The target is a bacterial PIN domain-containing protein: MKLLLDTHAFIWAVMDTAKLSPTAKFHLLKPGSDVYVSAVSLWEIAIKHALGKLDLKGVDPLELAGYATGKMGFKLLDLDAELAAGYESVPAKHPDPFDRMLIHQAVALGLHVVSADKRFPLYVEHGLKLIW

The starting antibody Fv, numbered sequentially along each chain: VH: QVQLVESGGGVVQPGRSLRLSCAASGFTFSSVNMHWVRQAPGKGLEWVAIIKYKRGNKYYADSVKGRFTISRDNSKNTLHLQMNSLRAEDTAIYYCARNRVGKLLEDYLPVLAVWGQGTTVTVSS VL: QSVLTQPPSVSEAPRQRVTISCSGSSSNIGRNFVNWYQQFPGKAPKLLIYYDNRRASGVSDRFSGSKSGTSASLAISGLQSEDEAYYYCAADLFLLMSTVFGGGTKLTVL

Modelled complex:
Amino acid sequence: MKLLLDTHAFIWAVMDTAKLSPTAKFHLLKPGSDVYVSAVSLWEIAIKHALGKLDLKGVDPLELAGYATGKMGFKLLDLDAELAAGYESVPAKHPDPFDRMLIHQAVALGLHVVSADKRFPLYVEHGLKLIW
Amino acid sequence: QVQLVESGGGVVQPGRSLRLSCAASGFTFSSVNMHWVRQAPGKGLEWVAIIKYKRGNKYYADSVKGRFTISRDNSKNTLHLQMNSLRAEDTAIYYCARNRVGKLLEDYLPVLAVWGQGTTVTVSS
Amino acid sequence: QSVLTQPPSVSEAPRQRVTISCSGSSSNIGRNFVNWYQQFPGKAPKLLIYYDNRRASGVSDRFSGSKSGTSASLAISGLQSEDEAYYYCAADLFLLMSTVFGGGTKLTVL
């Protein structure tokens, strides 16, 4: 199963696994799961961390990415030009542009999104697959 | 040719202060995280502090927090440890250490790849 | 208090294989990489193994690292008198931005 973590699920998977649902933990720990974190999430984290709005307990965003890939075996998902421009077609059901971009990536690439966000289910009719 | 040389150790009474220095050469000092590690006589290694290069963030072992201050001067390629309110249990050889330098995503952990020879601090009444 | 446990000493005959254990917990070894350092008396430590099992530059392939669960091991094959030293494991406590060392193991070559 190919999983895309939303930004909060990613932070929790690395820093505070107690906040992940039992279902999310099961799929993340299952042998043979491919777990992705998006460059979009890293960009959102970098912005909020630079503004002082996100406490990473002394870890820099790039260090977080390095730990995720090196220790936890997560894969980085780049955002190419076609996917970035495709954001225009995402319905405005979620006000957060980072989350809409993650939804677009997941639908376009056939990934299951791991998210507790209550607005993500609004995109299931548009092909989004969710785990929580 | 990568080299770290500590200085400033000595014998002092409890409650006094010392300032340790570490001269770095053979690498781009401003682009790496730096550490202090100590070793009490006949004992093992104890990590003391880190100073990060990107934003200069500083982190300390609980045993020294509030008494010791790590700092760096990138223009002189020097690392410092200001040690205030010294105690007998601070008696040790103090080592300057540099993080391993690798690919961008591989530099995220405190792998201590380069060490100085150490400087001895003795705190005795 | 997270403490990595190493045997105080190990000994073995030349040309044999010895292992040095490092036991911890799920909060240190279980979630973080283990590094190994060699220290000769009167000398500074030297990095041998990092990221559980990668050899540092210039380190002989007689040295290998491994990890299983909450325990790590350093193996030295083809034991030589020059291997007589202290060996320290360390766990990188990523979320605490710190490192914790084991108590060290004195290796004696008989």
């Amino acid at each position: 199963m190919k999983l895309l973590l939303d930004t909060h699920a990613f932070i929790w998977a690395v820093m505070d696994t107690a906040k992940l649902s039992p279902t999310a933990k099961f799929h993340l720990l299952k042998p043979g799961s491919d777990v992705y974190v998006s460059a979009v999430s890293l960009w959102e984290i970098a912005i909020k961390h630079a503004l002082g709005k996100l406490d990473l307990k002394g870890v820099d965003p790039l260090e977080l990415a390095g730990y995720a890939t090196g220790k936890m075996g997560f894969k980085l998902l780049d955002l190419d030009a076609e996917l970035a421009a495709g954001y225009e077609s995402v319905p405005a059901k979620h006000p957060d542009p980072f989350d809409r971009m993650l939804i677009h990536q997941a639908v376009a690439l056939g990934l299951h999104v791991v998210s507790a966000d209550k607005r993500f289910p609004l995109y299931v009719e548009h092909g989004l697959k969710l785990i929580w | 040719q990568v080299q770290l040389v500590e200085s400033g150790g000595g014998v002092v009474q409890p409650g006094r202060s010392l300032r340790l220095s570490c001269a770095a050469s053979g690498f781009t000092f401003s682009s790496v995280n730096m550490h202090w590690v100590r070793q009490a006589p006949g004992k093992g290694l104890e990590w003391v502090a880190i100073i990060k290069y990107k934003r200069g963030n500083k982190y300390y072992a609980d045993s020294v927090k509030g008494r010791f201050t790590i700092s760096r001067d990138n223009s002189k390629n020097t690392l410092h440890l200001q040690m205030n309110s010294l105690r007998a249990e601070d008696t040790a050889i103090y080592y300057c250490a540099r993080n391993r330098v690798g690919k961008l995503l591989e530099d995220y952990l405190p792998v201590l790849a380069v060490w100085g020879q150490g400087t001895t601090v003795t705190v005795s009444s | 208090q997270s403490v990595l446990t190493q045997p105080p000493s190990v000994s073995e005959a030349p040309r044999q294989r010895v292992t040095i254990s490092c036991s911890g917990s799920s909060s240190n070894i279980g979630r973080n990489f283990v590094n190994w350092y060699q220290q000769f008396p009167g000398k500074a430590p030297k990095l041998l193994i990092y990221y559980d099992n990668r050899r540092a530059s210039g380190v002989s392939d007689r040295f290998s690292g491994s990890k299983s669960g909450t325990s790590a091991s350093l193996a030295i094959s083809g034991l030589q008198s020059e291997d007589e030293a202290y060996y320290y494991c360390a766990a990188d406590l990523f979320l605490l931005m710190s490192t914790v060392f084991g108590g060290g193991t004195k290796l004696t070559v008989l």

All structures and binding effects here are computational predictions, with no experimental measurements behind them.

Changing VL asparagine 32 to aspartate and VL methionine 97 to leucine would probably improve binding greatly. The starting design has no reliable pose, but now Asp32 in CDR-L1 hydrogen-bonds to the target's Tyr67, and Leu97 in CDR-L3 rests on its Gly58 and Val59. A branched hydrophobe plausibly suits that loop, though either replacement could be responsible. This variant becomes the parent sequence.

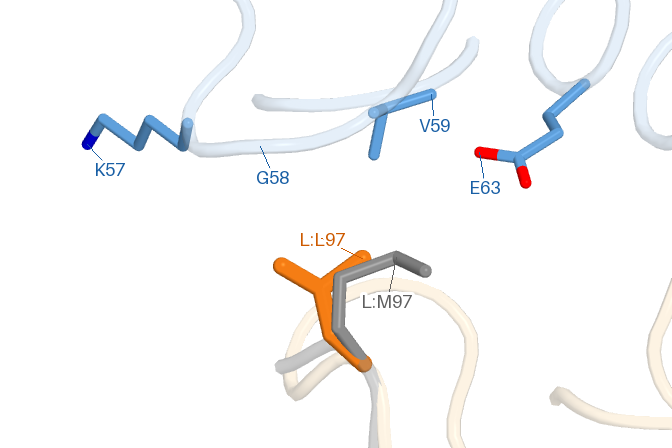
VL methionine 97 to leucine near target Gly58 and Val59, with the old side chain gray, the new one orange and target residues blue. Each close-up shows one of several predicted models, with close polar atoms joined by dashes; the text follows the consensus of the predictions, so the two can differ.

Three CDR-H3 replacements, VH glutamate 106 to isoleucine, tyrosine 108 to lysine and leucine 112 to methionine, make for a better predicted binder. Ile106 keeps the contact with target Gly70, where a nonpolar group may sit more comfortably than a charge. Lys108 still touches target Leu62 and adds Glu63, whose charge it complements. Position 112 has no lasting contact either way. All three carry forward.

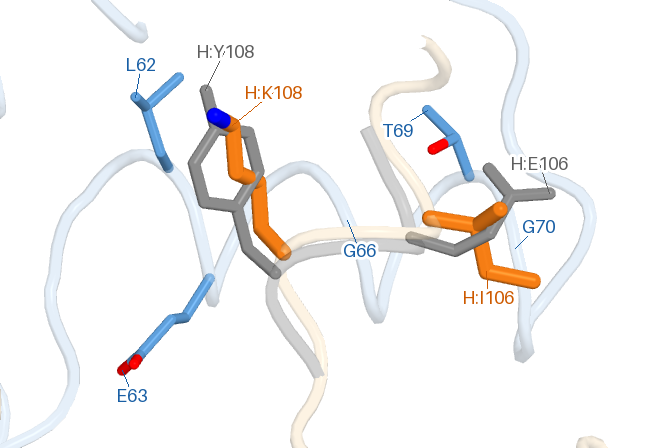
VH tyrosine 108 to lysine and glutamate 106 to isoleucine, with target Leu62, Glu63 and Gly70.

Carrying VH leucine 105 to isoleucine, VL phenylalanine 33 to threonine and VL phenylalanine 94 to tyrosine, the modelled complex appears far less stable than the parent's. In the parent, Leu105 covers target Ala65, Phe33 covers Gly70 and Lys71, and Phe94 lies across Val59, Glu63 and Tyr67. The variant has no dependable pose, perhaps because several nonpolar contacts are disturbed together.

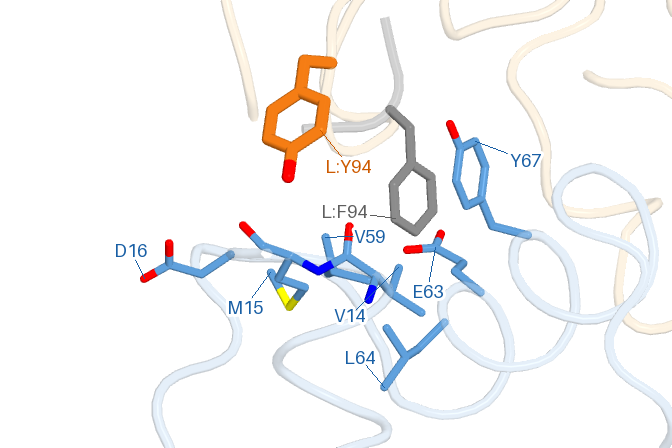
VL phenylalanine 94 to tyrosine, laid onto the parent's pose near target Val59, Glu63 and Tyr67.

Pairing VH leucine 109 to serine with VL phenylalanine 94 to tyrosine sharply reduces predicted binding. Leu109 lies against target Gly66 and Tyr67, and the small, polar serine gives up both. Tyr94 hydrogen-bonds to the target's Glu63 backbone but leaves Val59, while VL Asp32 loses its bond to Tyr67. The new bond apparently cannot repay the lost contacts.

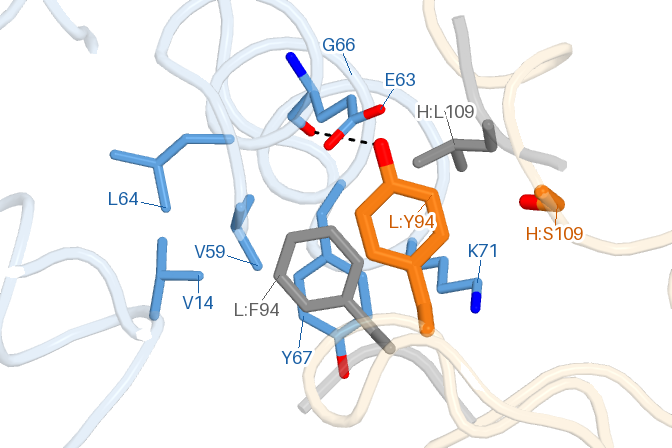
VL phenylalanine 94 to tyrosine and VH leucine 109 to serine, with target Val59, Glu63, Gly66 and Tyr67.

VH lysine 108 to tyrosine, VL aspartate 32 to asparagine and VL leucine 97 to glutamine seem to hurt binding in the model. Tyr108 and Gln97 keep their predecessors' partners, although glutamine brings a polar amide to a greasy spot. Asn32 only grazes target Tyr67 and Lys71, and neighbouring VL Arg31 loses a hydrogen bond to Tyr67 too, which may contribute.

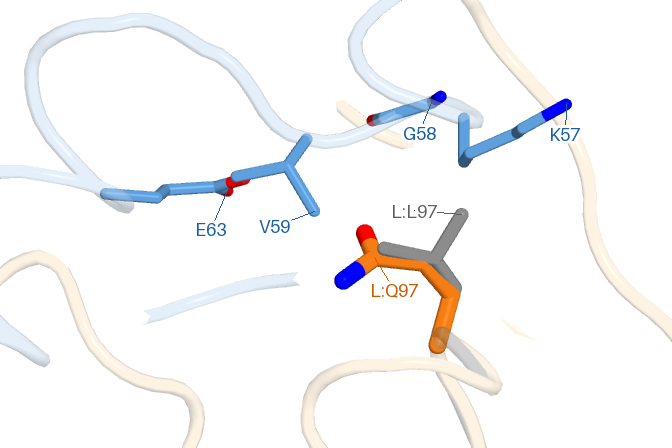
VL leucine 97 to glutamine beside target Gly58 and Val59.

With VH arginine 55 to glutamine and VL leucine 95 to tryptophan, binding would probably be compromised. Arg55 in CDR-H2 only brushes the target, and glutamine has no consistent contact. Trp95 extends leucine's contact with target Met15 to Val59 and Leu64, but VL Arg31 loses its hydrogen bonds to Val14 and Tyr67. The bulky ring may gain surface at the expense of CDR-L1.

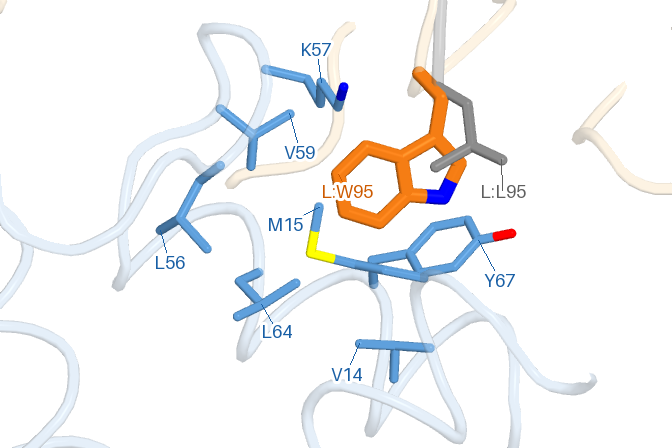
VL leucine 95 to tryptophan among target Met15, Val59 and Leu64.

VH tyrosine 59 to valine, VH leucine 105 to serine and VL phenylalanine 33 to leucine make for a much worse predicted binder. Val59 loses tyrosine's light touch on target Gly58, Ser105 meets Leu62 instead of Ala65, and Leu33 keeps Lys71 but drops Gly70. Each side chain shrinks, so reduced coverage is a likely cause.

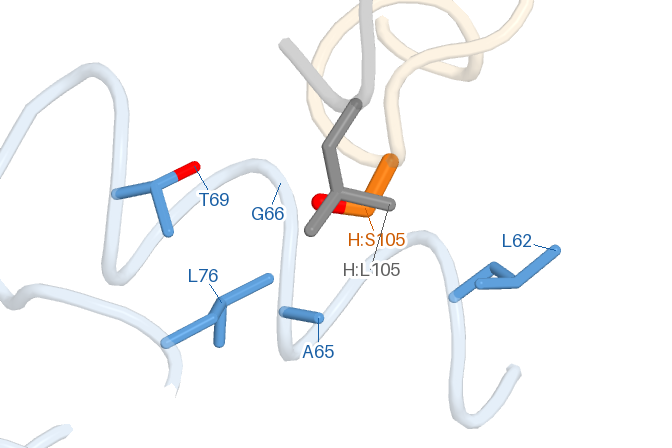
VH leucine 105 to serine near target Leu62 and Ala65.

Carrying VH leucine 104 to glutamate, VH proline 110 to lysine and VL threonine 99 to isoleucine, the predicted complex appears more stable than the parent's. None of these CDR3 positions holds a lasting target contact, before or after. VH Lys52 gains contact with target Glu63, while VL Asp32 loses its bond to Tyr67. The contacts do not really explain the gain, which might come from loop shape. This is the new parent sequence.

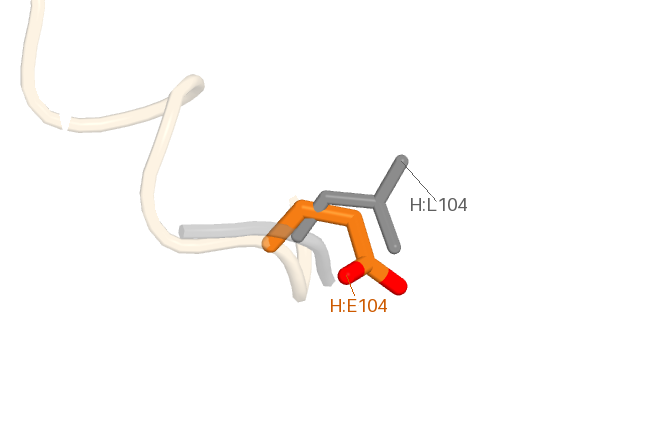
VH leucine 104 to glutamate, with no target residue close enough to draw.

Together, VH asparagine 33 to lysine, VH leucine 105 to arginine and VL aspartate 32 to glutamine greatly reduce predicted binding. Lys33 in CDR-H1 turns a glancing contact with target Glu63 into a salt bridge, and Gln32 stays as marginal as aspartate. However, Arg105 leaves Ala65 on the target's helix for Leu76 on a strand, and VL Arg31 loses a bond to Tyr67. An added salt bridge is no guarantee of a better prediction.

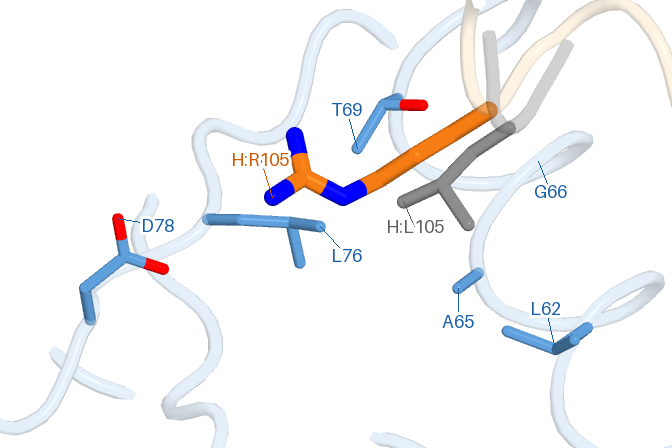
VH leucine 105 to arginine with target Ala65 and Leu76.

VH tyrosine 59 to glutamate and VL arginine 31 to tyrosine seem to hurt modelled binding badly. In this parent, Tyr59 hydrogen-bonds to the target's Gly58 backbone. Glutamate loses that bond, being shorter and normally unable to donate one. Tyr31 keeps the main-chain bond to target Tyr67, rests against it and bonds to the Val14 backbone, but gives up arginine's side-chain bond to Tyr67. Either loss could matter.

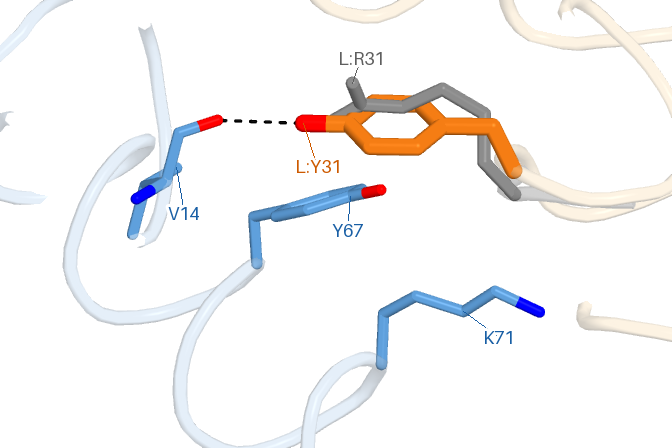
VL arginine 31 to tyrosine with target Val14, Tyr67 and Lys71.

Reverting VH lysine 108 to tyrosine and VL leucine 97 to methionine would probably compromise binding. Both positions keep their partners, and VL Asp32 even regains its bond to target Tyr67, so the contacts alone do not account for the drop. Lysine's charge near target Glu63, or leucine's less flexible shape against Val59, may be the difference.

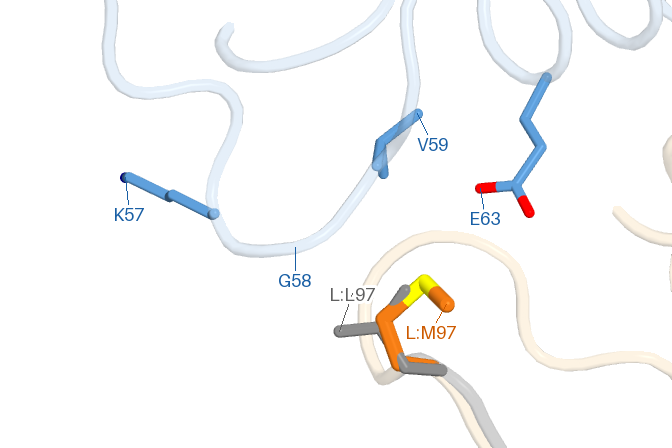
VL leucine 97 to methionine near target Gly58, Val59 and Glu63.

VH isoleucine 106 to leucine, VL arginine 31 to asparagine and VL leucine 97 to methionine make for a far poorer predicted binder. Leu106 still covers target Gly70, but Asn31 retains only the main-chain bond to Tyr67, and Met97 keeps Gly58 while losing Val59. VH Lys52 also fits less closely against target Glu63. Several modest losses may be adding up.

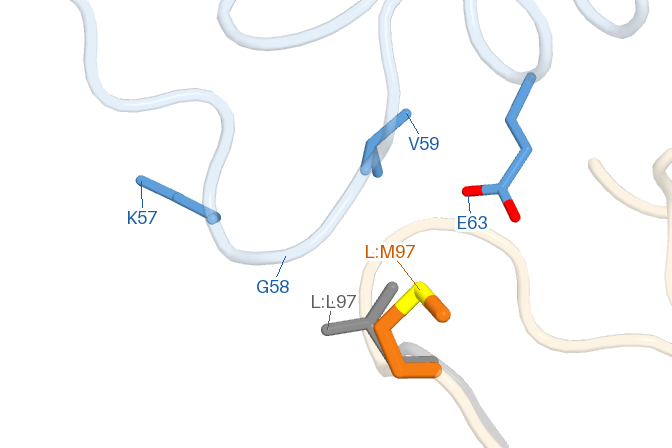
VL leucine 97 to methionine alongside target Lys57, Gly58 and Val59.

With VH leucine 105 to tyrosine, VH isoleucine 106 to threonine and VL arginine 31 to histidine, the modelled complex appears less stable than the parent's. Tyr105 spreads from target Ala65 onto Leu62 and Leu76, and His31 preserves arginine's bonding to Tyr67. The smaller, more polar Thr106 shifts from target Gly70 to Gly66, and VH Lys52 again loosens against Glu63. These changes may outweigh the added surface.

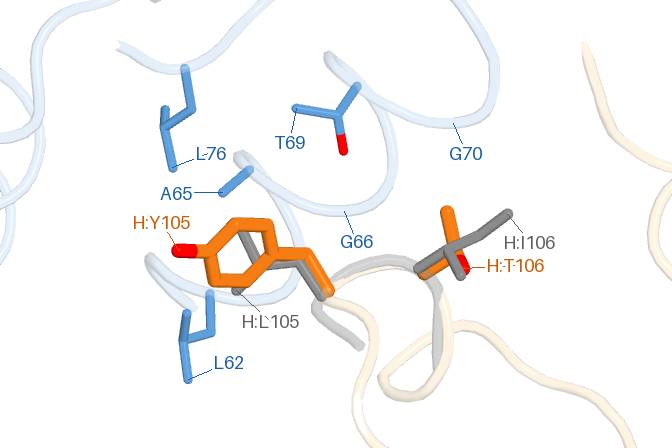
VH leucine 105 to tyrosine and isoleucine 106 to threonine, with target Leu62, Ala65, Gly66, Gly70 and Leu76.

VH leucine 109 to tyrosine plus VL leucine 97 to asparagine strongly reduces predicted binding. Tyr109 keeps target Gly66 and Tyr67 and bonds to the latter's backbone, while Asn97 trades contact with Gly58 and Val59 for a bond to the Lys57 backbone. Meanwhile, VH Lys52 loses its salt bridge to target Asp60, VH Tyr59 its bond to Gly58, and VL Arg31 its main-chain bond to Tyr67. The new bonds seem to displace an existing network.

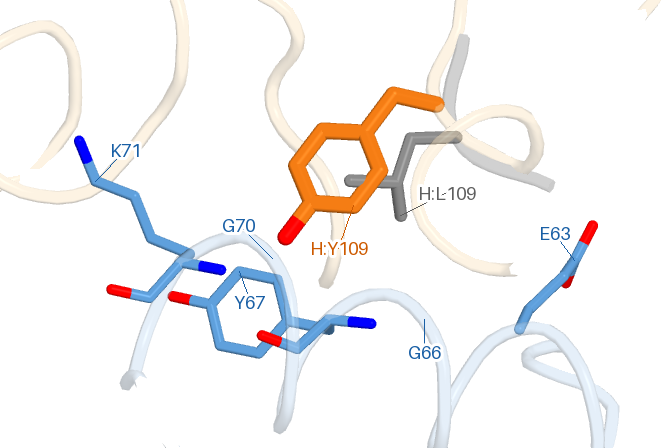
VH leucine 109 to tyrosine against target Gly66 and Tyr67.

VH lysine 52 to asparagine, VH lysine 54 to tyrosine and VL arginine 31 to valine seem very damaging to predicted binding. Lys52 in CDR-H2 forms salt bridges with target Asp60 and Glu63 and bonds to the Gly58 backbone, whereas the short, neutral asparagine only hydrogen-bonds to Glu63. Position 54 is peripheral either way, and Val31 cannot make arginine's side-chain bond to target Tyr67. Lost charge pairing is a plausible contributor.

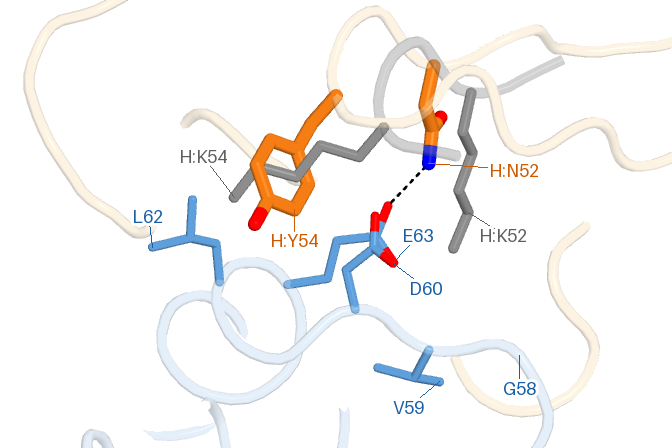
VH lysine 52 to asparagine and lysine 54 to tyrosine, with target Gly58, Asp60 and Glu63.

The best design overall combines VH Glu104, Ile106, Lys108, Lys110 and Met112 with VL Asp32, Leu97 and Ile99. It is predicted to bind far better than the start, with a confidently modelled interface: VH: QVQLVESGGGVVQPGRSLRLSCAASGFTFSSVNMHWVRQAPGKGLEWVAIIKYKRGNKYYADSVKGRFTISRDNSKNTLHLQMNSLRAEDTAIYYCARNRVGKELIDKLKVMAVWGQGTTVTVSS VL: QSVLTQPPSVSEAPRQRVTISCSGSSSNIGRDFVNWYQQFPGKAPKLLIYYDNRRASGVSDRFSGSKSGTSASLAISGLQSEDEAYYYCAADLFLLLSIVFGGGTKLTVL

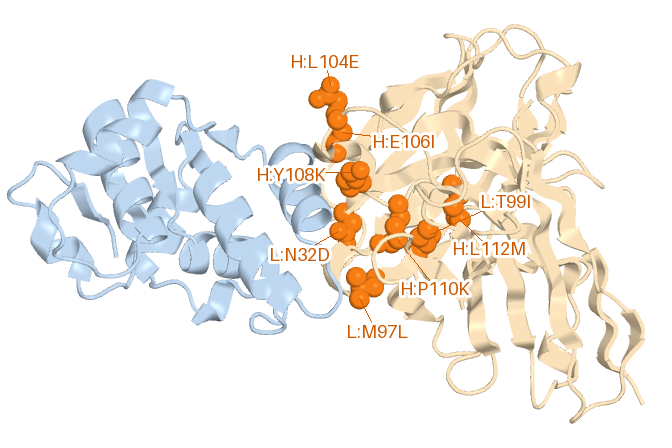
The final complex, with the target pale blue, the binder pale orange and side chains that differ from the start as orange spheres.

Since replacements always came in groups, preferences at single positions are inferences. The predictions favor nonpolar cover along the target's helix from Leu62 to Lys71: VH Leu105 on Ala65, VH Leu109 on Gly66 and Tyr67, and VH Ile106 and VL Phe33 on Gly70. Glycine and alanine leave the helix surface open, which probably lets such side chains lie close. Beside them, VL Phe94 and Leu97 cover target Val59, and VL Leu95 meets Met15.

Around that patch, the predictions favor lysines at VH 52, facing target Asp60 and Glu63, and at VH 108, beside Glu63. They also favor hydrogen bonds from VH Tyr59 to the target's Gly58 backbone and from VL Arg31 to Tyr67. Framework VL Lys67 sits near the like-charged target Lys71, a possible repulsion left untested. Avoid shrinking the nonpolar contact residues, making them polar, or adding bulk and new bonds at the cost of the existing ones.